The binder covers a mixed surface on a phage gp6-like head-tail connector protein from Bacillaceae. Helices bearing acidic, aromatic and aliphatic side chains lie beside a strand and its flanking loops, and several basic residues complete the site. The binder is a nanobody (VHH), whose variable loops are called CDR1, CDR2 and CDR3.

Target sequence: MDVQTIKTMLGITTDRHDAYLKEVIPLFIDFAKDYCNNKFLVNGEEKLPAGVKLFVAKAIEFNMSPSNLSGRSMGDVSYSFETELPETVMRHLKPYRILRVK

Starting nanobody: QVQLVETGGGLVQPGGSLRLSCTASGFTFSDFSMRWVRQAPGKGLEWLSGINANDGSTTYADSVKGRFTISRDNAKNTLYLQMNSLQPDDTAVYFCAAYSVTESPDGGTAILRFYWGQGTQVTVSS

Predicted structure:
Amino acid sequence: MDVQTIKTMLGITTDRHDAYLKEVIPLFIDFAKDYCNNKFLVNGEEKLPAGVKLFVAKAIEFNMSPSNLSGRSMGDVSYSFETELPETVMRHLKPYRILRVK
Amino acid sequence: QVQLVETGGGLVQPGGSLRLSCTASGFTFSDFSMRWVRQAPGKGLEWLSGINANDGSTTYADSVKGRFTISRDNAKNTLYLQMNSLQPDDTAVYFCAAYSVTESPDGGTAILRFYWGQGTQVTVSS
């Protein structure tokens, strides 16, 4: 899943968010894997279900609001944040969640 | 308050090795999944390796697999990256990052925390 895919899903037509998107796309994919307890591997290759892709797009859209950011990077590299993802975003992952068993 | 501090960078010859450390404070380190990321001059961020808080599982980008090893010591609040067989293309600023997810008791919402260090320079040159 790459920057252009997210831009298409969210209707973003400019390049001004590309640095941000490069940083957060892998973060929200890792979040989805952790929450679902699932690496989404098919024959050893990552293959995200459509609902997981929708989650990533929706979580990014939610996190792009300035009021949801708690920190800023200096320069062009990095930033820190805390974000409470709402139920309307989290519900996209629930069908893919795998229970941990011993 | 929250801090991630990378150390151990420096100048090394091609084929050499370095071990990076990232010391954390201001949060419960053992609850956080950890990552190493680098940025070469004039380039974008490259995700290198990760270690999961829950089961300790590790991942590596193909560009570093077999050469780099991620590890953590929760008693010391420290993340490590052992880098072997370094080449000029490994020249970059190396950052550690931490993230955690705390889901609400009913699973309806979740808090995502993401923290980022200031970086340490690694230069591979003869």

Residues are numbered sequentially along each chain, without an antibody numbering scheme. Every structure and outcome here is computed, and none rests on a binding measurement. Each candidate is made by editing the current lead, the best nanobody so far. At first this is the starting design, which the model cannot place on the target with confidence.

The first candidate carries N52S in CDR2, where the asparagine has no contacts that can be trusted. Predicted binding is essentially unchanged, and the edit is not kept. With the smaller polar side chain, the nanobody's position remains uncertain.

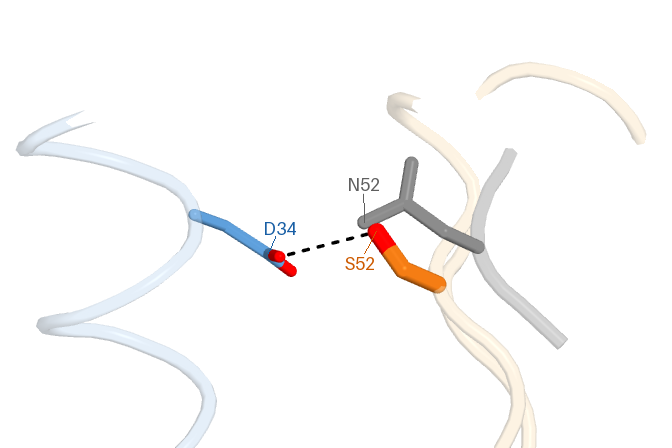
N52S is shown with target D34, with the old side chain in gray, the new one in orange and the target in blue. Each close-up shows one of several predicted models, with close polar atoms joined by dashes; only those that persist from model to model count as bonds in the text.

L112R replaces a CDR3 leucine, also without known partners, with a long, positively charged arginine. The modelled interaction gets weaker, so leucine stays. Neither design docks reliably, which leaves no contacts to explain the loss.

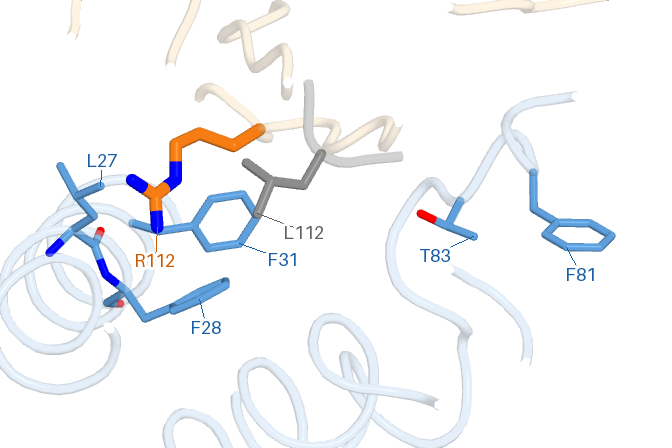
L112R is shown with target L27, F28, F31, F81 and T83.

I111T and F114Y each introduce a hydroxyl into CDR3, at positions whose contacts are still undefined. This candidate is more likely to bind, by the model, and becomes the current lead. It has a definite pose: binder Y114 lies against target E23, L27, Y79 and F81, hydrogen-bonds to E23, and pairs its backbone with that of F81. Binder T111 only grazes target T83 and E84. Tyrosine plausibly suits a spot where an acid borders hydrophobic side chains, but neither edit is tested alone.

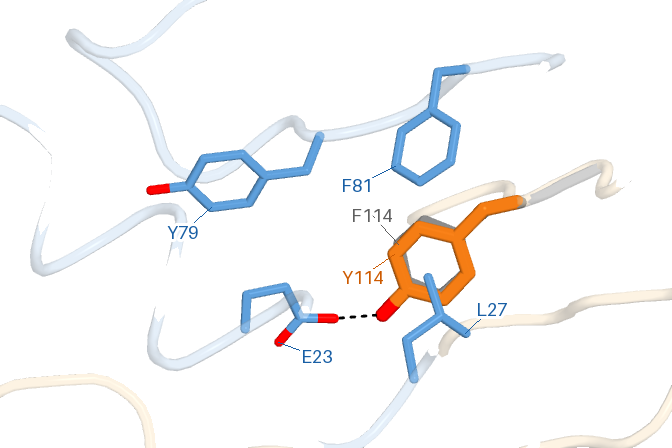
F114Y is shown with target E23, L27, Y79 and F81.

Y114K puts lysine in place of the ring that meets target E23, L27, Y79 and F81. Predicted binding is greatly reduced, and the pose becomes uncertain. Although lysine could in principle pair with the glutamate, charge seems a poor substitute for aromatic packing here.

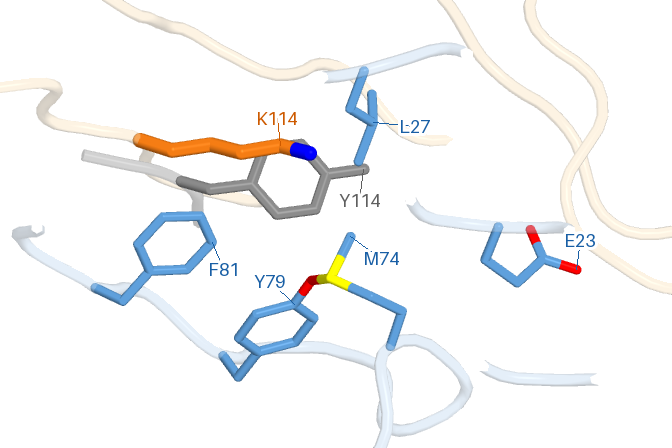
Y114K is shown with target E23, L27, M74, Y79 and F81.

The next candidate combines N52H, A110L and Y115H. In the current lead, A110 of CDR3 rests on target F31 and M90 and shares a backbone hydrogen bond with target L85, while binder N52 and Y115 just brush target D34 and S80, respectively. The result is far inferior by the score, with no reliable placement. Leucine may be too large where the backbones meet, though either histidine could also contribute.

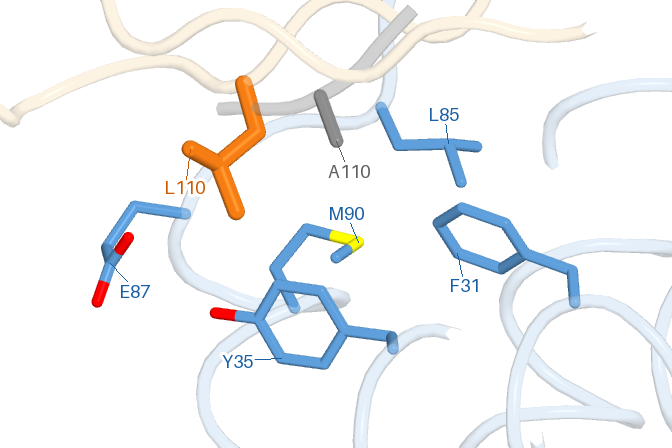
A110L is shown with target F31, Y35, L85, E87 and M90.

S57Y enlarges a CDR2 serine that hydrogen-bonds to target K39. The modelled interaction gets weaker, and the nanobody no longer docks convincingly. Losing that bond may matter, but without a pose it is unclear whether tyrosine offers anything in return.

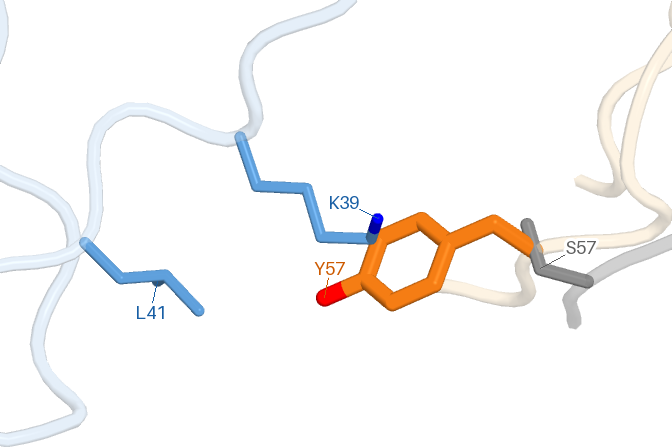
S57Y is shown with target K39 and L41.

S104T and G108Y both fall in CDR3, where the serine has no consistent partner and the glycine makes a backbone hydrogen bond to the backbone of target E87. Predicted binding is reduced. Binder T104 skims target E84, and binder Y108 leans on target E87 without the backbone bond. The ring may not repay that loss, although the threonine's share is unknown.

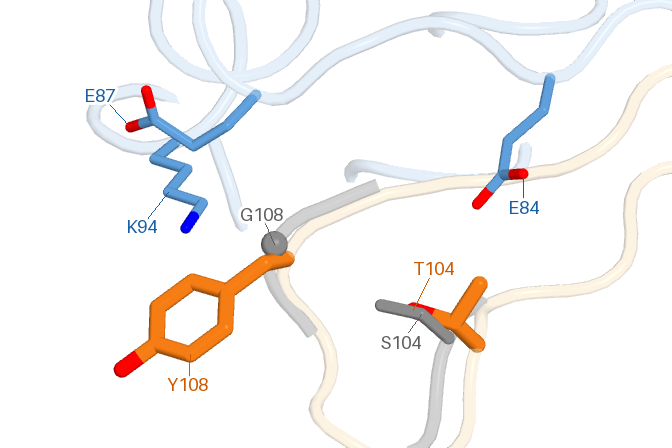
G108Y and S104T are shown with target E84, E87 and K94.

Y99A, T109I and A110W come together in CDR3. Binder Y99 contacts target L27, binder T109 hydrogen-bonds to target E84 and lies against it and P86, and binder A110 sits on target F31 and M90. By the model, this candidate is much less likely to bind, and it has no settled pose. Lost packing, a lost hydroxyl and crowding by tryptophan are all possible causes.

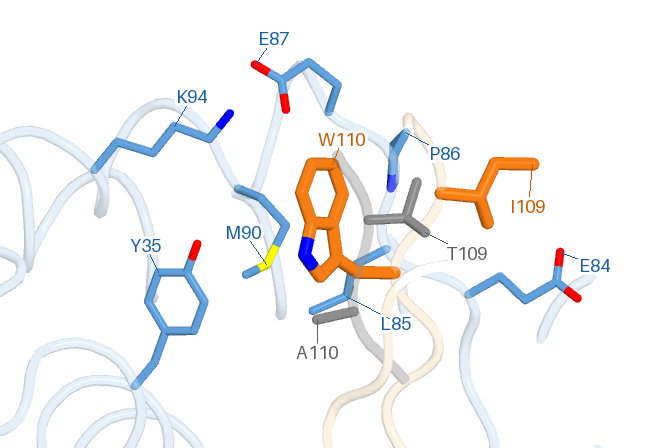
A110W and T109I are shown with target Y35, E84, L85, P86, E87, M90 and K94.

A110L is now paired with Y115F, changing the alanine against target F31 and M90 and the tyrosine near target S80. The modelled interaction gets much weaker, and confidence in the pose is lost. Since Y115F only removes a hydroxyl from a residue making little contact, suspicion falls mainly on the added bulk at binder position 110.

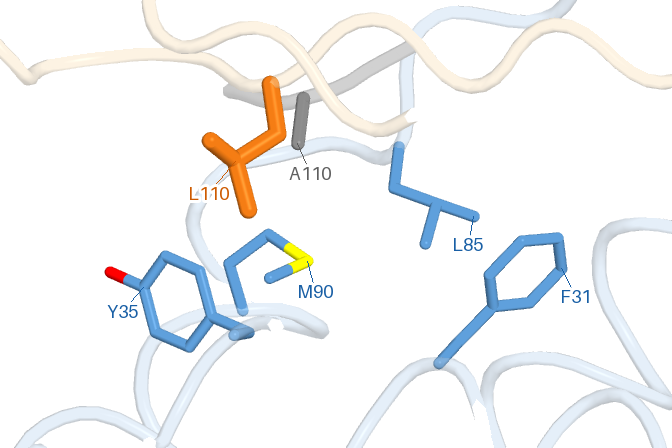
A110L is shown with target F31, Y35, L85 and M90.

G108T and Y115I replace the glycine bonded to target E87 and the tyrosine that brushes target S80. Predicted binding is about the same, so the current lead stays. Binder T108 trades the backbone bond for packing on target E87, binder I115 still grazes target S80, and a salt bridge from binder R35 to target E23 disappears. Binder position 115 apparently can do without a ring, unless opposing effects cancel.

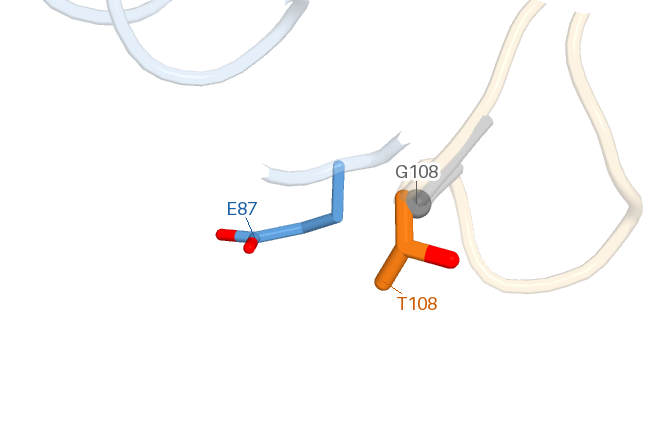
G108T is shown with target E87.

A110E and T111N alter the alanine lying on target F31 and M90 and the threonine lightly touching target T83 and E84. The candidate is far inferior by the score and cannot be placed with confidence. A larger, charged side chain probably fits badly against those hydrophobic residues, though the asparagine may add to the damage.

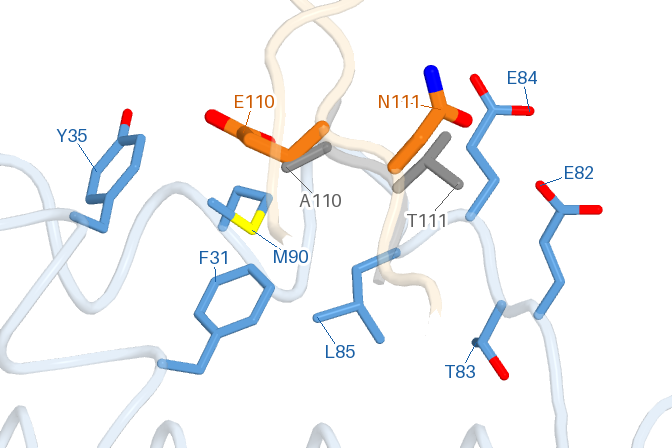
A110E and T111N, laid onto the earlier design's pose, are shown with target F31, Y35, E82, T83, E84, L85 and M90.

G108L, on its own, gives a branched hydrophobic side chain to the position whose backbone bonds to target E87. The modelled interaction gets stronger, and this becomes the current lead, with I111T and F114Y retained. Binder L108 packs against target E87 in place of that bond, and the backbone of binder G107 gains a hydrogen bond to target K94. Tyrosine and threonine also reach the glutamate, so contact alone is not the explanation. Leucine may fit its nonpolar stem while settling the loop more favorably.

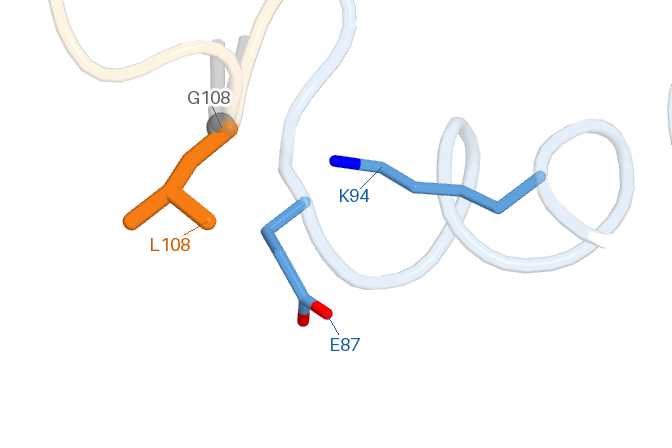
G108L is shown with target E87 and K94.

T109N changes the neighboring threonine, which hydrogen-bonds to target E84 and contacts both E84 and P86. Predicted binding is reduced. Asparagine keeps the packing but bonds to the backbone of target E87 instead. Farther away, binder D55 loses its salt bridge to target K39, and binder Y99 loses contact with target D30. Threonine's short, branched shape may help hold the whole nanobody in register.

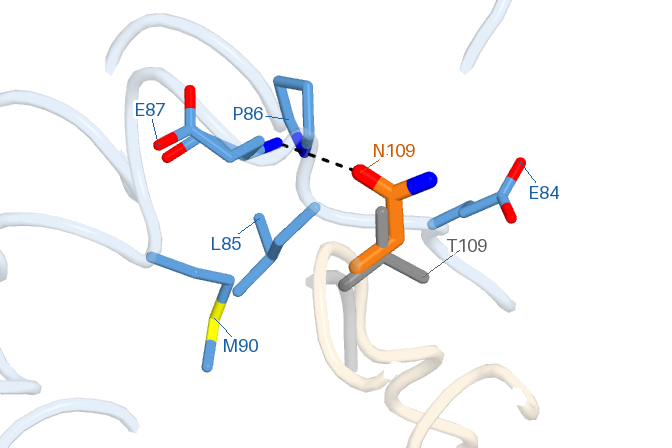
T109N is shown with target E84, L85, P86, E87 and M90.

L112I, R113I and Y114F edit the CDR3 stretch that runs along the target strand. The leucine nestles among target L27, F28, F31 and F81, the arginine lies on target E82, and the tyrosine bonds to target E23 while packing there and on L27 and F81. This candidate is less likely to bind, by the model. Backbone pairing survives, as does the contact with target E82, but binder I112 gives up target L27 and F31 while reaching L85, and binder F114 lacks the bond to target E23. Binder N52 also loses a hydrogen bond to target D34. These losses seem to outweigh new contacts from binder L45 and G107 to target A19 and Y35, respectively.

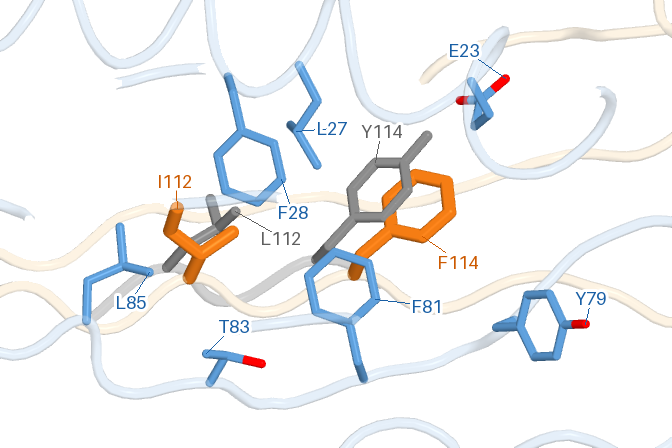
L112I and Y114F are shown with target E23, L27, F28, Y79, F81, T83 and L85.

R35Y, E103I and L108K each alter a charge. Binder R35, in CDR1, forms a salt bridge with target E23. In CDR3, E103 pairs with target R97 and both bonds to and rests on target Y35, while binder L108 contacts target E87. Predicted binding is sharply reduced, and no dependable pose remains. Removing the salt bridges is a likely cause, but the edits cannot be separated.

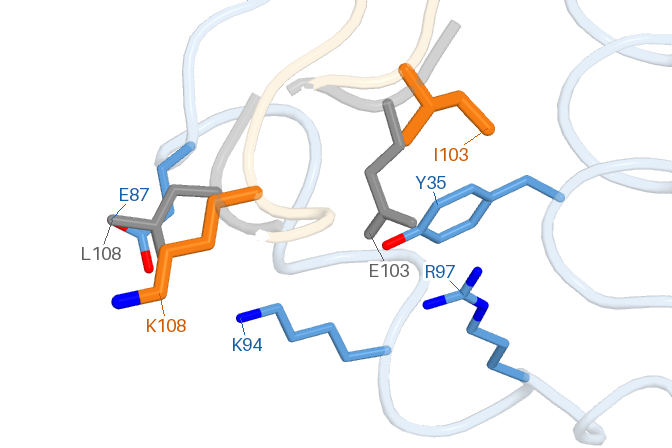
L108K and E103I are shown with target Y35, E87, K94 and R97.

T109F and Y114K replace the threonine on target E84 and P86 and the tyrosine on target E23, L27 and F81. The modelled interaction gets far weaker, leaving the placement unresolved. Y114K alone does similar harm in an earlier lead, so this says little about T109F.

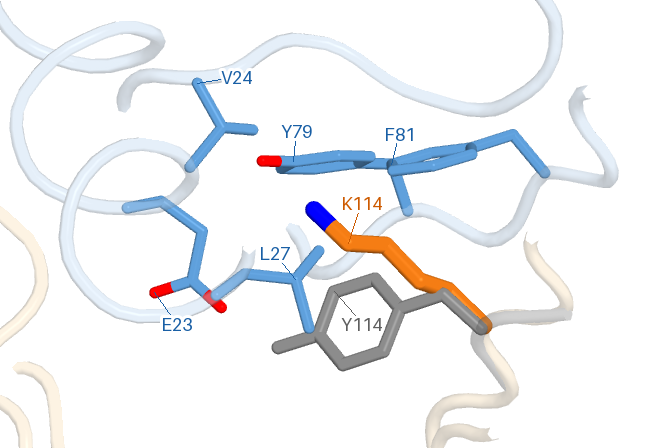
Y114K, laid onto the earlier design's pose, is shown with target E23, V24, L27, Y79 and F81.

Another candidate carries D55Y, R113G and Y115M. The CDR2 aspartate forms a salt bridge with target K39, the arginine packs against target E82, and the tyrosine now hydrogen-bonds to that same glutamate. By the score it is far inferior, and its docking is uncertain. Lost polar contacts could be responsible, as could a glycine loosening the stretch that pairs with the target strand.

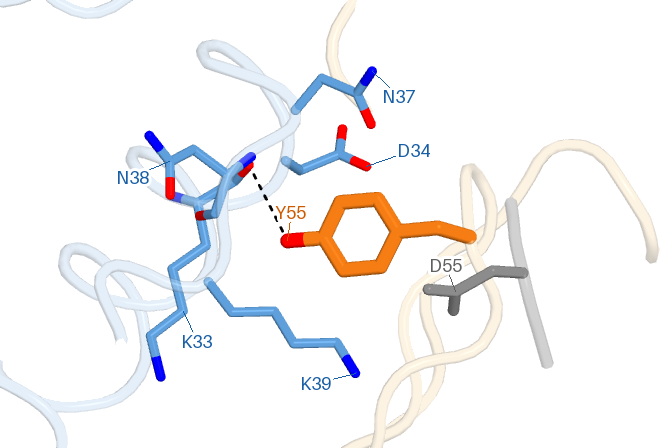
D55Y is shown with target K33, D34, N37, N38 and K39.

Y99F comes with L108G, which restores the original glycine. The tyrosine lies on target L27 and D30 and hydrogen-bonds to target D34, and the leucine leans on target E87. Predicted binding is reduced. Binder F99 keeps the packing without the bond, while binder G108 only skims target P86, E87, M90 and K94. Binder N54 replaces N52 as a partner of target D34, and binder L112 slips off target L27. Undoing the helpful leucine edit plausibly explains the decline, though Y99F may share in it.

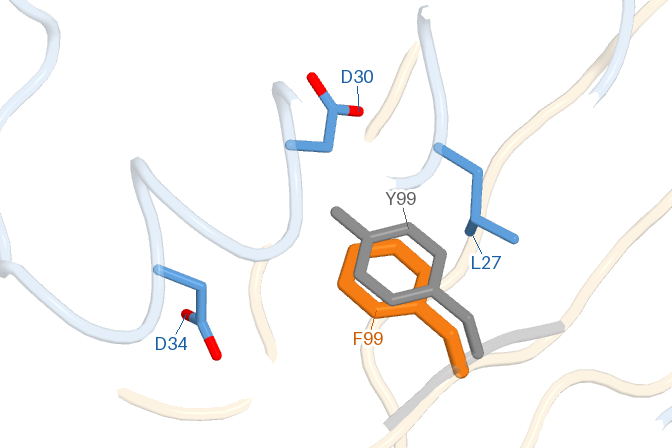
Y99F is shown with target L27, D30 and D34.

S33N, S57W and Y99F place an edit in each CDR. Binder S33 and S57 make only glancing contact with target D34 and K39, respectively, while binder Y99 rests on target L27 and D30 and bonds to D34. Predicted binding is greatly improved, making this the current lead. Binder N33 now hydrogen-bonds to target D34, binder W57 packs against target K39, and binder F99 keeps its ring contacts. Binder V101 gains packing on target D34 and Y35, and binder E103 gains a salt bridge to target K94, although binder N52 and W116 lose their respective contacts with target D34 and E23.

Asparagine may take over the bonding role of the tyrosine hydroxyl, while tryptophan's broad face may cover the lysine's hydrocarbon stem. No single edit can claim the gain, and the earlier S57Y result suggests that an aromatic ring at that position is not sufficient by itself.

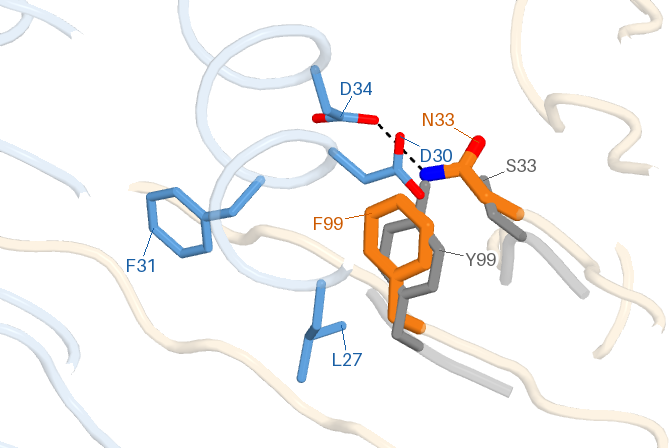
Y99F and S33N are shown with target L27, D30, F31 and D34.

This candidate is the best design overall. It carries S33N, S57W, Y99F, G108L, I111T and F114Y, has a confidently modelled interface, and is far superior to the start by the score.

Final nanobody: QVQLVETGGGLVQPGGSLRLSCTASGFTFSDFNMRWVRQAPGKGLEWLSGINANDGWTTYADSVKGRFTISRDNAKNTLYLQMNSLQPDDTAVYFCAAFSVTESPDGLTATLRYYWGQGTQVTVSS

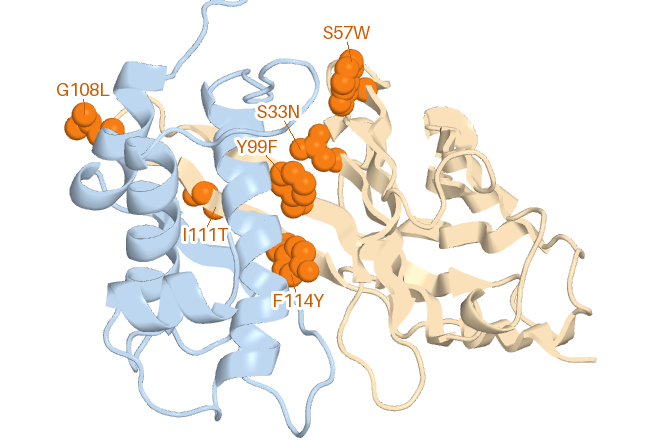
The whole final complex is shown with the target in pale blue, the binder in pale orange and the side chains that differ from the start as orange spheres.

The predictions favor a binder whose CDR3 runs along the target strand, with the backbones of binder A110, L112 and Y114 hydrogen-bonded to target L85, T83 and F81, respectively. Their side chains reach the helical surface. Binder position 110 appears to need a small residue beside target Y35 and M90, position 112 a leucine among target L27, F28, F31 and F81, and position 114 a tyrosine that both packs and bonds to target E23. Just before this stretch, the model prefers leucine at 108 against target E87 and threonine at 109 bonded to target E84.

Around that core, the favored design matches charges, pairing binder E103 with target K94 and R97, binder D55 with target K39, and binder R35 with target D30 (E23 in earlier leads). It also offers target D34 a hydrogen-bond donor in binder N33, covers helical side chains with binder F99 and V101, and lays binder W57 against target K39, although these features are supported only in combination.

The predictions argue directly against the binder edits L112R, Y114K, T109N and S57Y. On the less certain evidence of combined edits, they also discourage adding bulk or charge at binder position 110 and stripping away the surrounding salt bridges.